Mutations in a nanobody against orotate phosphoribosyltransferase

The target is orotate phosphoribosyltransferase from the Terrabacteria group.

Target sequence: METSVRLDDQAILQILKDTGAIRHGHFVLTSGRHSDTYVQCARVMESPRTTVDLAREAALRLPEDVRSSVDLVISPAVGGITFGFAMGYVLGVDFIFAERQAGVMTLRRSFEIPQEANVLVCEDVVTTGGSVKEVCDLVEDAGATVAGVVSIIDRKTDRKFDAPFFPLLGLEVASWTPEECELCAKGGKAESLGSRKLAK

Starting nanobody, numbered sequentially along the chain: QVQLQESGGGLVQAGGSLRLSCAASGSLSRLNRMGWYRQAPGKQRELVAHSYIDGLLYYADSVKGRFTISRDNAKNTVYLQMNSLKPEDTAVYYCNALRRIRLGGRVDYWGQGTQVTVSS

Co-folded model of the target and the binder:
Amino acid sequence: METSVRLDDQAILQILKDTGAIRHGHFVLTSGRHSDTYVQCARVMESPRTTVDLAREAALRLPEDVRSSVDLVISPAVGGITFGFAMGYVLGVDFIFAERQAGVMTLRRSFEIPQEANVLVCEDVVTTGGSVKEVCDLVEDAGATVAGVVSIIDRKTDRKFDAPFFPLLGLEVASWTPEECELCAKGGKAESLGSRKLAK
Amino acid sequence: QVQLQESGGGLVQAGGSLRLSCAASGSLSRLNRMGWYRQAPGKQRELVAHSYIDGLLYYADSVKGRFTISRDNAKNTVYLQMNSLKPEDTAVYYCNALRRIRLGGRVDYWGQGTQVTVSS
Repeated sequence: METSVRLDDQAILQILKDTGAIRHGHFVLTSGRHSDTYVQCARVMESPRTTVDLAREAALRLPEDVRSSVDLVISPAVGGITFGFAMGYVLGVDFIFAERQAGVMTLRRSFEIPQEANVLVCEDVVTTGGSVKEVCDLVEDAGATVAGVVSIIDRKTDRKFDAPFFPLLGLEVASWTPEECELCAKGGKAESLGSRKLAK
Repeated sequence: QVQLQESGGGLVQAGGSLRLSCAASGSLSRLNRMGWYRQAPGKQRELVAHSYIDGLLYYADSVKGRFTISRDNAKNTVYLQMNSLKPEDTAVYYCNALRRIRLGGRVDYWGQGTQVTVSS
């Protein structure tokens, strides 16, 4: 007997916190603004089991007409590869990825998008969705159809693509200028993001 | 080549139960998706339930909570347990299976159908 275990939004959020994909603290973003929240979905993908659990829930949340139509999963490299692979696994379809070559999102490694395929685009975190838009364009240029876009996190910014979007979790992250940051006003010190590892 | 054979249909009173079976024959040991569709007289064929090979399940809203799909991959067989049957469930029930055959390719198989009649 086959049974589908479900994860509600609170369970998903807890997974993201437990893995360190979402951290609370005092951070300096690349824009120079400060935030009390840091997002790094790669921390989830350290665990293949957890990644597959999230992918299974994402697949269960798809409308059945979308889920049943998917022929292929594609992700933009690098951040989307492991989640996209997990989506291919749970949907029972093949998986490929696009990657930048001289700044242009392309298919390499002899990957092909079959004509007339219904293709699911998967990403770990969507902010503006610029990379997703480029992958959607590759799909359409090959004569295929974008069945939808799936992500673990939607950062809820202006979206650059039109395809149906199915994020597991929406996350609004507040930010401030250093002058407006109450954490700095209380004597806290913001941590730099990017190439530095965070304490703990 | 894969052939699908349904069994278990029949006449039942409202509130009763039936269990449908669909066995796949042929050289294949696994099918990507198996499921059930139904068609009442004068109506379009509608999806009832899907069971995907990796354990994902789908049920139409009209049967959720009353019907249970299950799958025995070793036997290439899918079952539909139908409880709390209503006259509205009266239809020919068709087994469907999907095999994927390379990147993007797919083949669908259909059974001949089995009649389920629910008397009021």

All structures and binding outcomes here are computer predictions from a model's scoring of the interface, not measurements.

The first trial, H50Y in the nanobody's CDR2, is predicted to weaken binding greatly. H50 hydrogen-bonds to target E64, whereas the variant cannot be placed reliably on the target. The longer tyrosine may not fit where the compact imidazole does. The starting design remains the current lead.

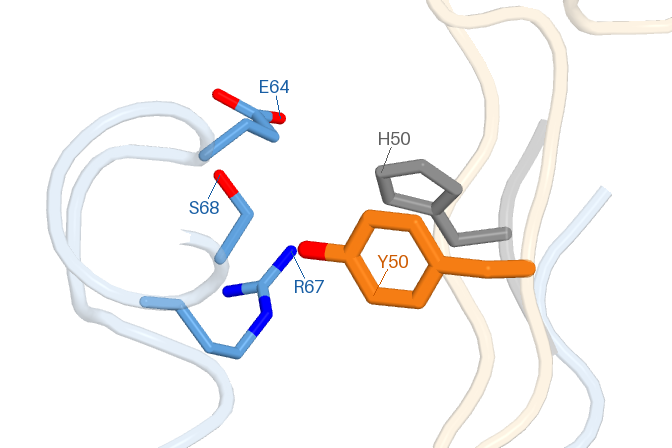
H50Y near target E64, R67 and S68, with the old side chain gray, the new one orange and target residues blue. Throughout, dashed lines are the polar contacts of just the one model drawn; the description keeps to bonds found in a majority of the models.

Trial 2 combines L56V/L57I/Y58D in CDR2 and ranks far lower. In the current lead, L56 rests against target R56 and L60, L57 against target E2, and Y58 against target E64. With all these neighbors changed, no dependable binding mode emerges, and their effects cannot be separated.

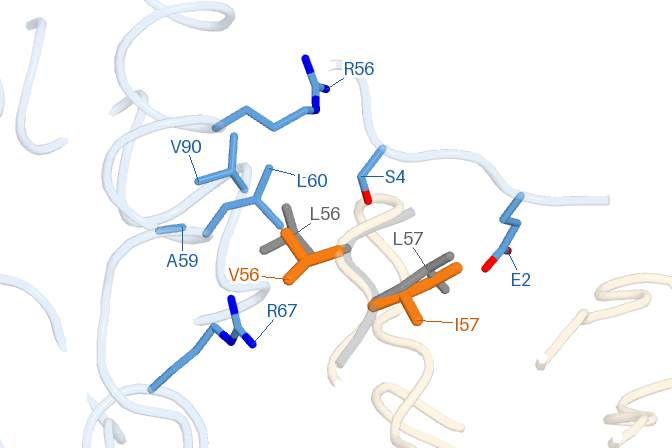
L56V/L57I laid onto the earlier design's pose, near target E2, R56 and L60.

Trial 3, Y52W/Y58M, is greatly inferior by the score and yields no trustworthy complex. Y52 hydrogen-bonds to target E64 and lies against target R67, while Y58 also touches that glutamate. Losing the hydroxyl at 52, enlarging its ring or giving up the ring at 58 could each contribute.

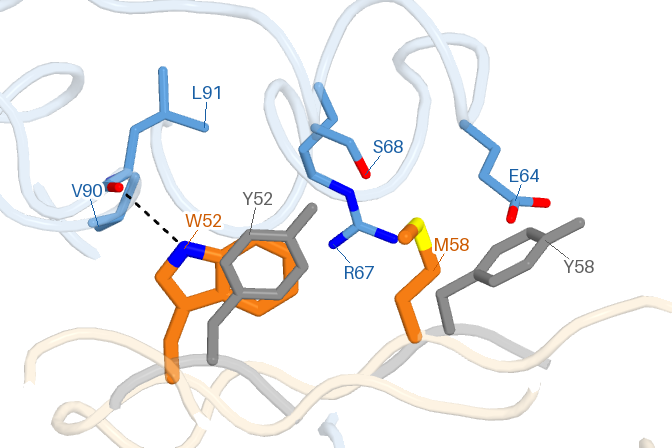
Y52W/Y58M near target E64, R67 and L91.

In trial 4, R30S/Y58D, the predicted effect is strongly negative, and the placement is again uncertain. R30 in CDR1 has no lasting contact with the target, while Y58D trades a ring beside target E64 for a like charge. Repulsion is conceivable, but neither mutation is tested alone.

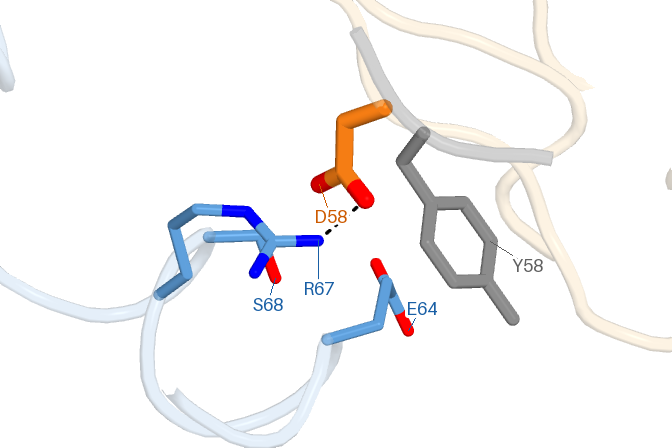
Y58D near target E64, R67 and S68.

Trial 5 makes L98V in CDR3, which is predicted to strengthen binding and enters the current lead. Neither leucine nor valine touches the target consistently, so the contacts offer no explanation. An indirect influence on loop shape is possible.

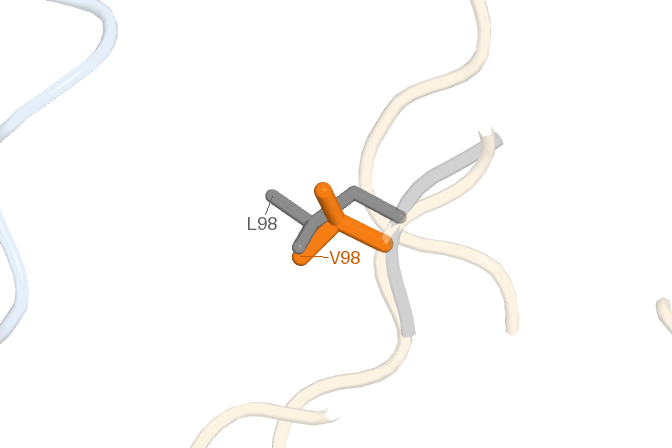
L98V, with no target residue close enough to be drawn.

Trial 6, R33N in CDR1, ranks lower and is set aside. R33 hydrogen-bonds to the backbone of target S68, while the shorter asparagine bonds to that of target L91. The nanobody gains packing on target Y89, L91 and G92, but its H50 and Y52 lose their hydrogen bonds to target E64. Arginine's reach seems to support a more favorable seating.

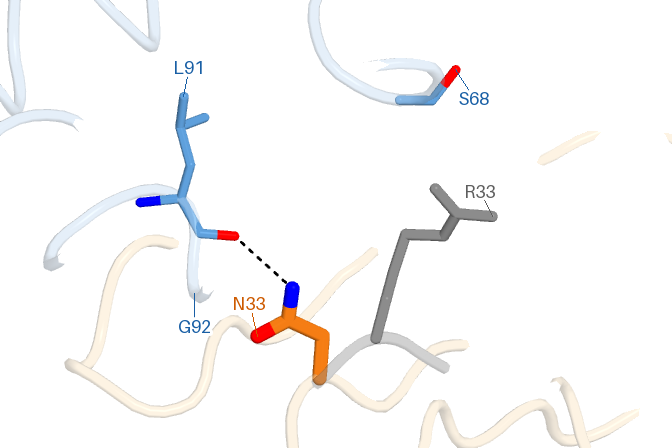
R33N near target S68, L91 and G92.

With D54G/L56V in CDR2, trial 7 is superior by the score and becomes the current lead. Glycine gives up the salt bridge from D54 to target R56 and only grazes target Y89 and V90. Valine keeps leucine's contacts with target R56 and L60 and adds V90. Nearby, the backbone of nanobody L57 now hydrogen-bonds to target S4, and nanobody Y59 to the backbone of target E2, although packing on target E64 and V93 recedes. The smaller residues may let the loop settle against the target's N-terminal segment.

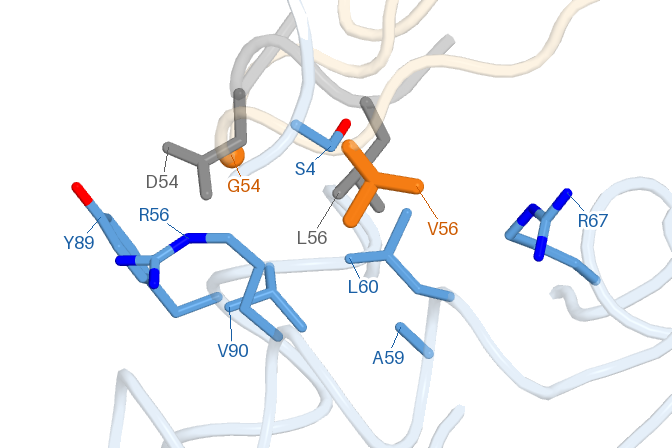
D54G/L56V near target S4, R56, L60 and V90.

Trial 8, M34V/L57I/Y58D, is expected to be a stronger binder, and all three mutations are carried forward. Position 34 in CDR1 stays clear of the target, and I57 preserves the contacts with target E2, T3 and S4. D58 sits near the like charge of target E64 but forms a salt bridge with target R67, and nanobody R100 regains its packing on target V93. The bridge is a plausible benefit, though no mutation is isolated. V56, I57 and D58 fared badly together in trial 2, so their value evidently depends on the surrounding sequence.

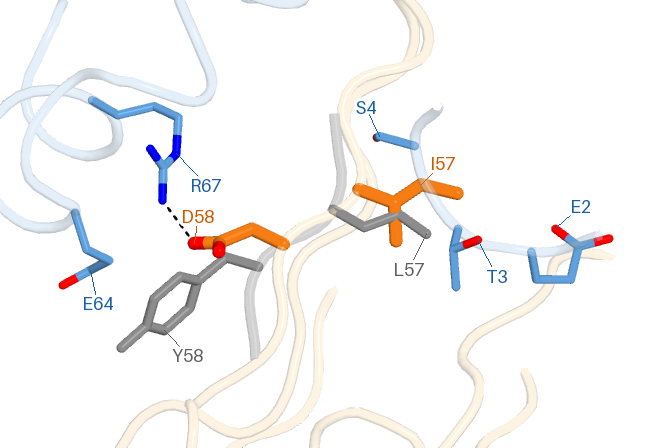
L57I/Y58D near target E2, T3, S4, E64 and R67.

For trial 9, R100K in CDR3, the predicted effect is negative. R100 forms a salt bridge with target D71, hydrogen-bonds to the backbone of target V70 and lies against target V93. Lysine retains the charge but merely brushes this patch. The broad guanidinium group, able to donate hydrogen bonds in several directions, probably matters more than charge alone.

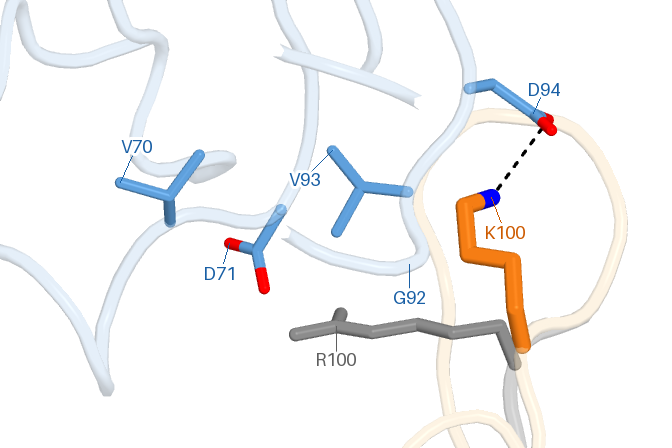
R100K near target V70, D71 and V93.

Trial 10, R33N/G54F/I57K, is expected to be a much weaker binder and has no reliable docked arrangement. It repeats the unfavorable R33N, puts a large ring where glycine skims target Y89 and V90, and adds a charge where isoleucine lies on target E2 and T3. Any of these could contribute.

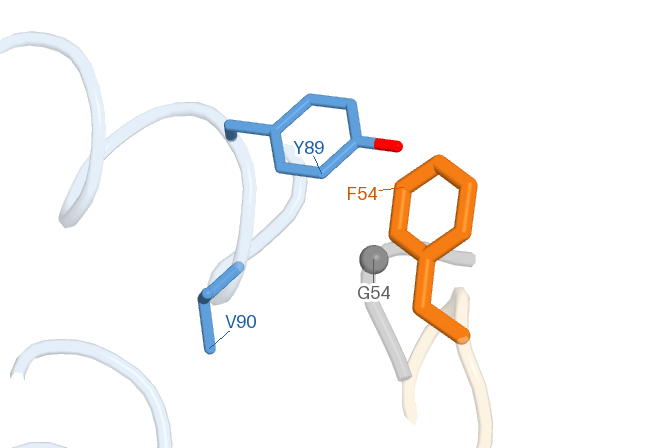
G54F near target Y89 and V90.

Trial 11 restores leucine with V56L and ranks about level, leaving the current lead in place. Valine touches target R56, L60 and V90, whereas leucine touches target A59 and L60, and nanobody Y52 loses its packing on target R67. This largely nonpolar patch appears to accept either side chain, hinting that D54G mattered more in trial 7.

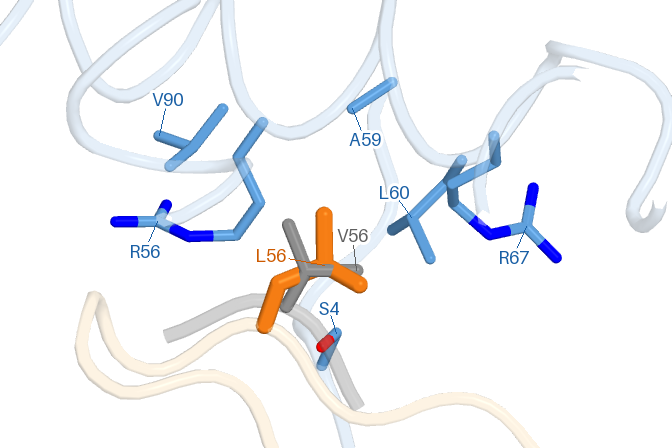
V56L near target R56, A59, L60 and V90.

Trial 12 pairs V56L/R100K and is inferior by the score. Leucine lies against target R56, A59 and L60, while lysine keeps the packing on target V93 but loses the bonds to V70 and D71. Since V56L alone is neutral and R100K alone is unfavorable, lysine is the likely cause.

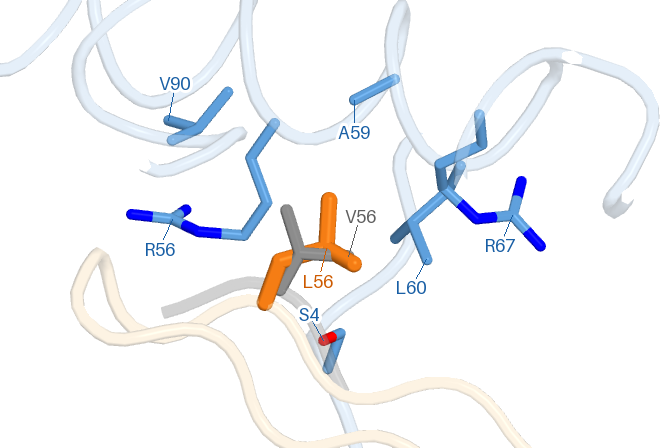
V56L near target R56, A59 and L60.

In trial 13, V56L/I101R, predicted binding is essentially unchanged, and the current lead stands. Leucine meets target A59, L60 and R67, while packing by nanobody Y52 on R67 and by R100 on target V93 drops away. I101 in CDR3 only grazes target D94, and arginine forms no lasting contact despite its complementary charge.

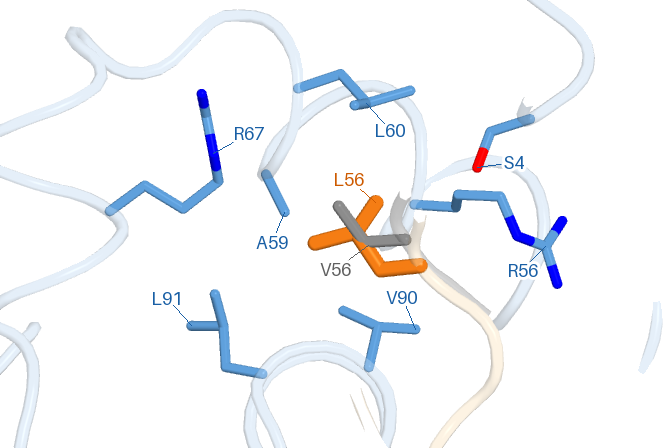
V56L near target A59, L60 and R67.

Trial 14, G55Y/V56I/G104V, ranks far lower. The new tyrosine leans on target Y89, isoleucine touches target L60 and V90, and valine in CDR3 finds no stable partner where glycine brushed target D71. Nanobody R100 adds packing on D71, but I57 loses its backbone bond to target S4 and D58 its packing on target R67. Added bulk may displace CDR2, although the mutations' shares are unknown.

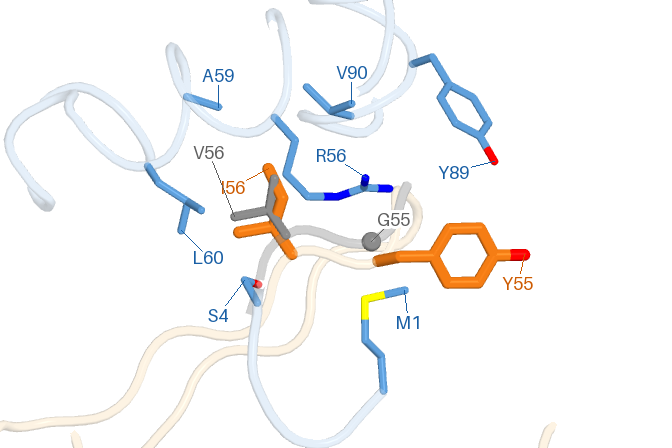
G55Y/V56I near target S4, L60, Y89 and V90.

Trial 15, Y52M/G54F, is predicted to weaken binding sharply, with no credible placement on the target. Methionine replaces a ring that now lies against target R67 and L91, and phenylalanine may crowd target Y89 and V90. Both variants carrying G54F fare very poorly, but both contain other changes.

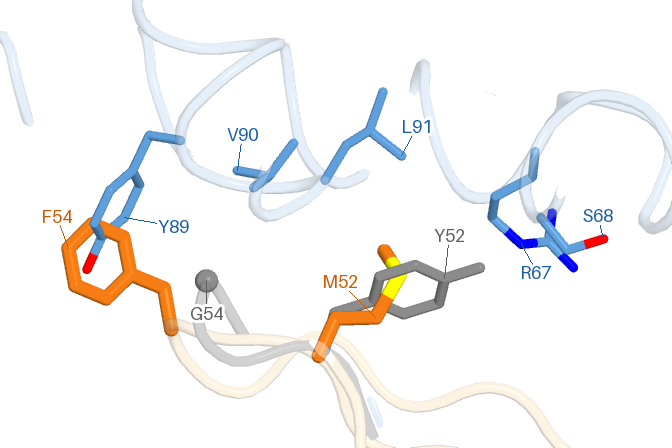
Y52M/G54F laid onto the earlier design's pose, near target R67, Y89, V90 and L91.

For trial 16, I53T/D58W/R100N, the predicted effect is negative. Position 53 in CDR2 just skims target G92 before and after. Tryptophan covers target E64 and R67 but cannot form aspartate's salt bridge, and asparagine exchanges arginine's contacts for a hydrogen bond to the backbone of target G92. Nanobody R106 pairs with target D71 and N32 gains packing on G92, apparently without making up for the losses.

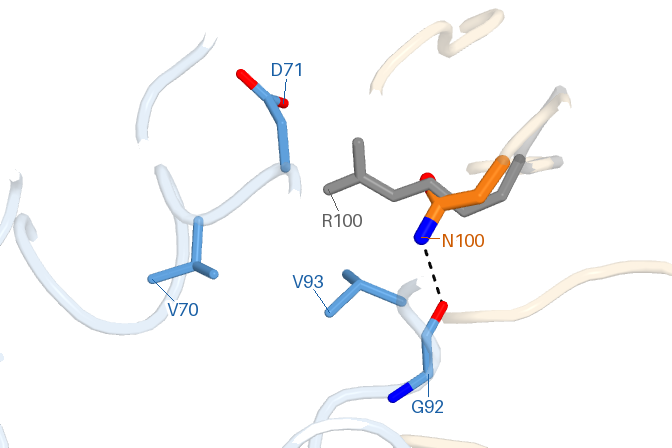
R100N near target V70, D71, G92 and V93.

The best design overall is that of trial 8, carrying M34V/D54G/L56V/L57I/Y58D/L98V. It ranks far higher than the start, and its interface is predicted with confidence.

Final sequence: QVQLQESGGGLVQAGGSLRLSCAASGSLSRLNRVGWYRQAPGKQRELVAHSYIGGVIDYADSVKGRFTISRDNAKNTVYLQMNSLKPEDTAVYYCNAVRRIRLGGRVDYWGQGTQVTVSS

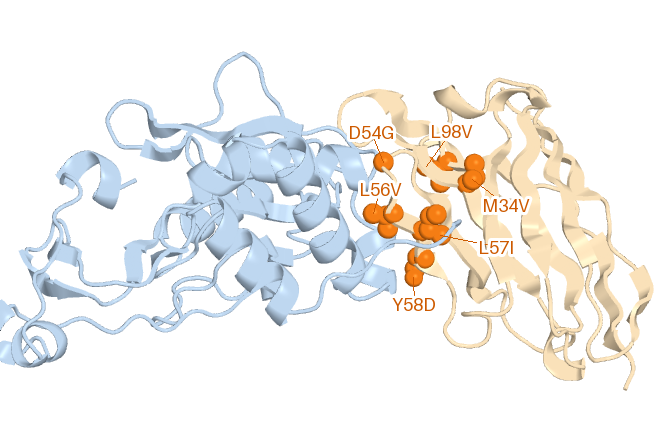
The final complex, with the target pale blue, the nanobody pale orange and side chains that differ from the start as orange spheres.

Against this target, the predictions favor arginine at nanobody position 100, engaging target V70, D71 and V93, and at 33, reaching the backbone of target S68. In CDR2 they favor valine or leucine at 56 against target L60, and an aliphatic residue at 57 whose backbone bonds to target S4. With less direct evidence, they also favor Y52 against target R67 and L91, glycines at 54 and 55, and, in the final background, D58 paired with target R67. Valine at 98 helps for reasons the contacts do not reveal.

The predictions disfavor lysine at 100, asparagine at 33 and tyrosine at 50. Large rings at 54 or 55 and replacements for Y52 also warrant caution, although they are tested only alongside other mutations.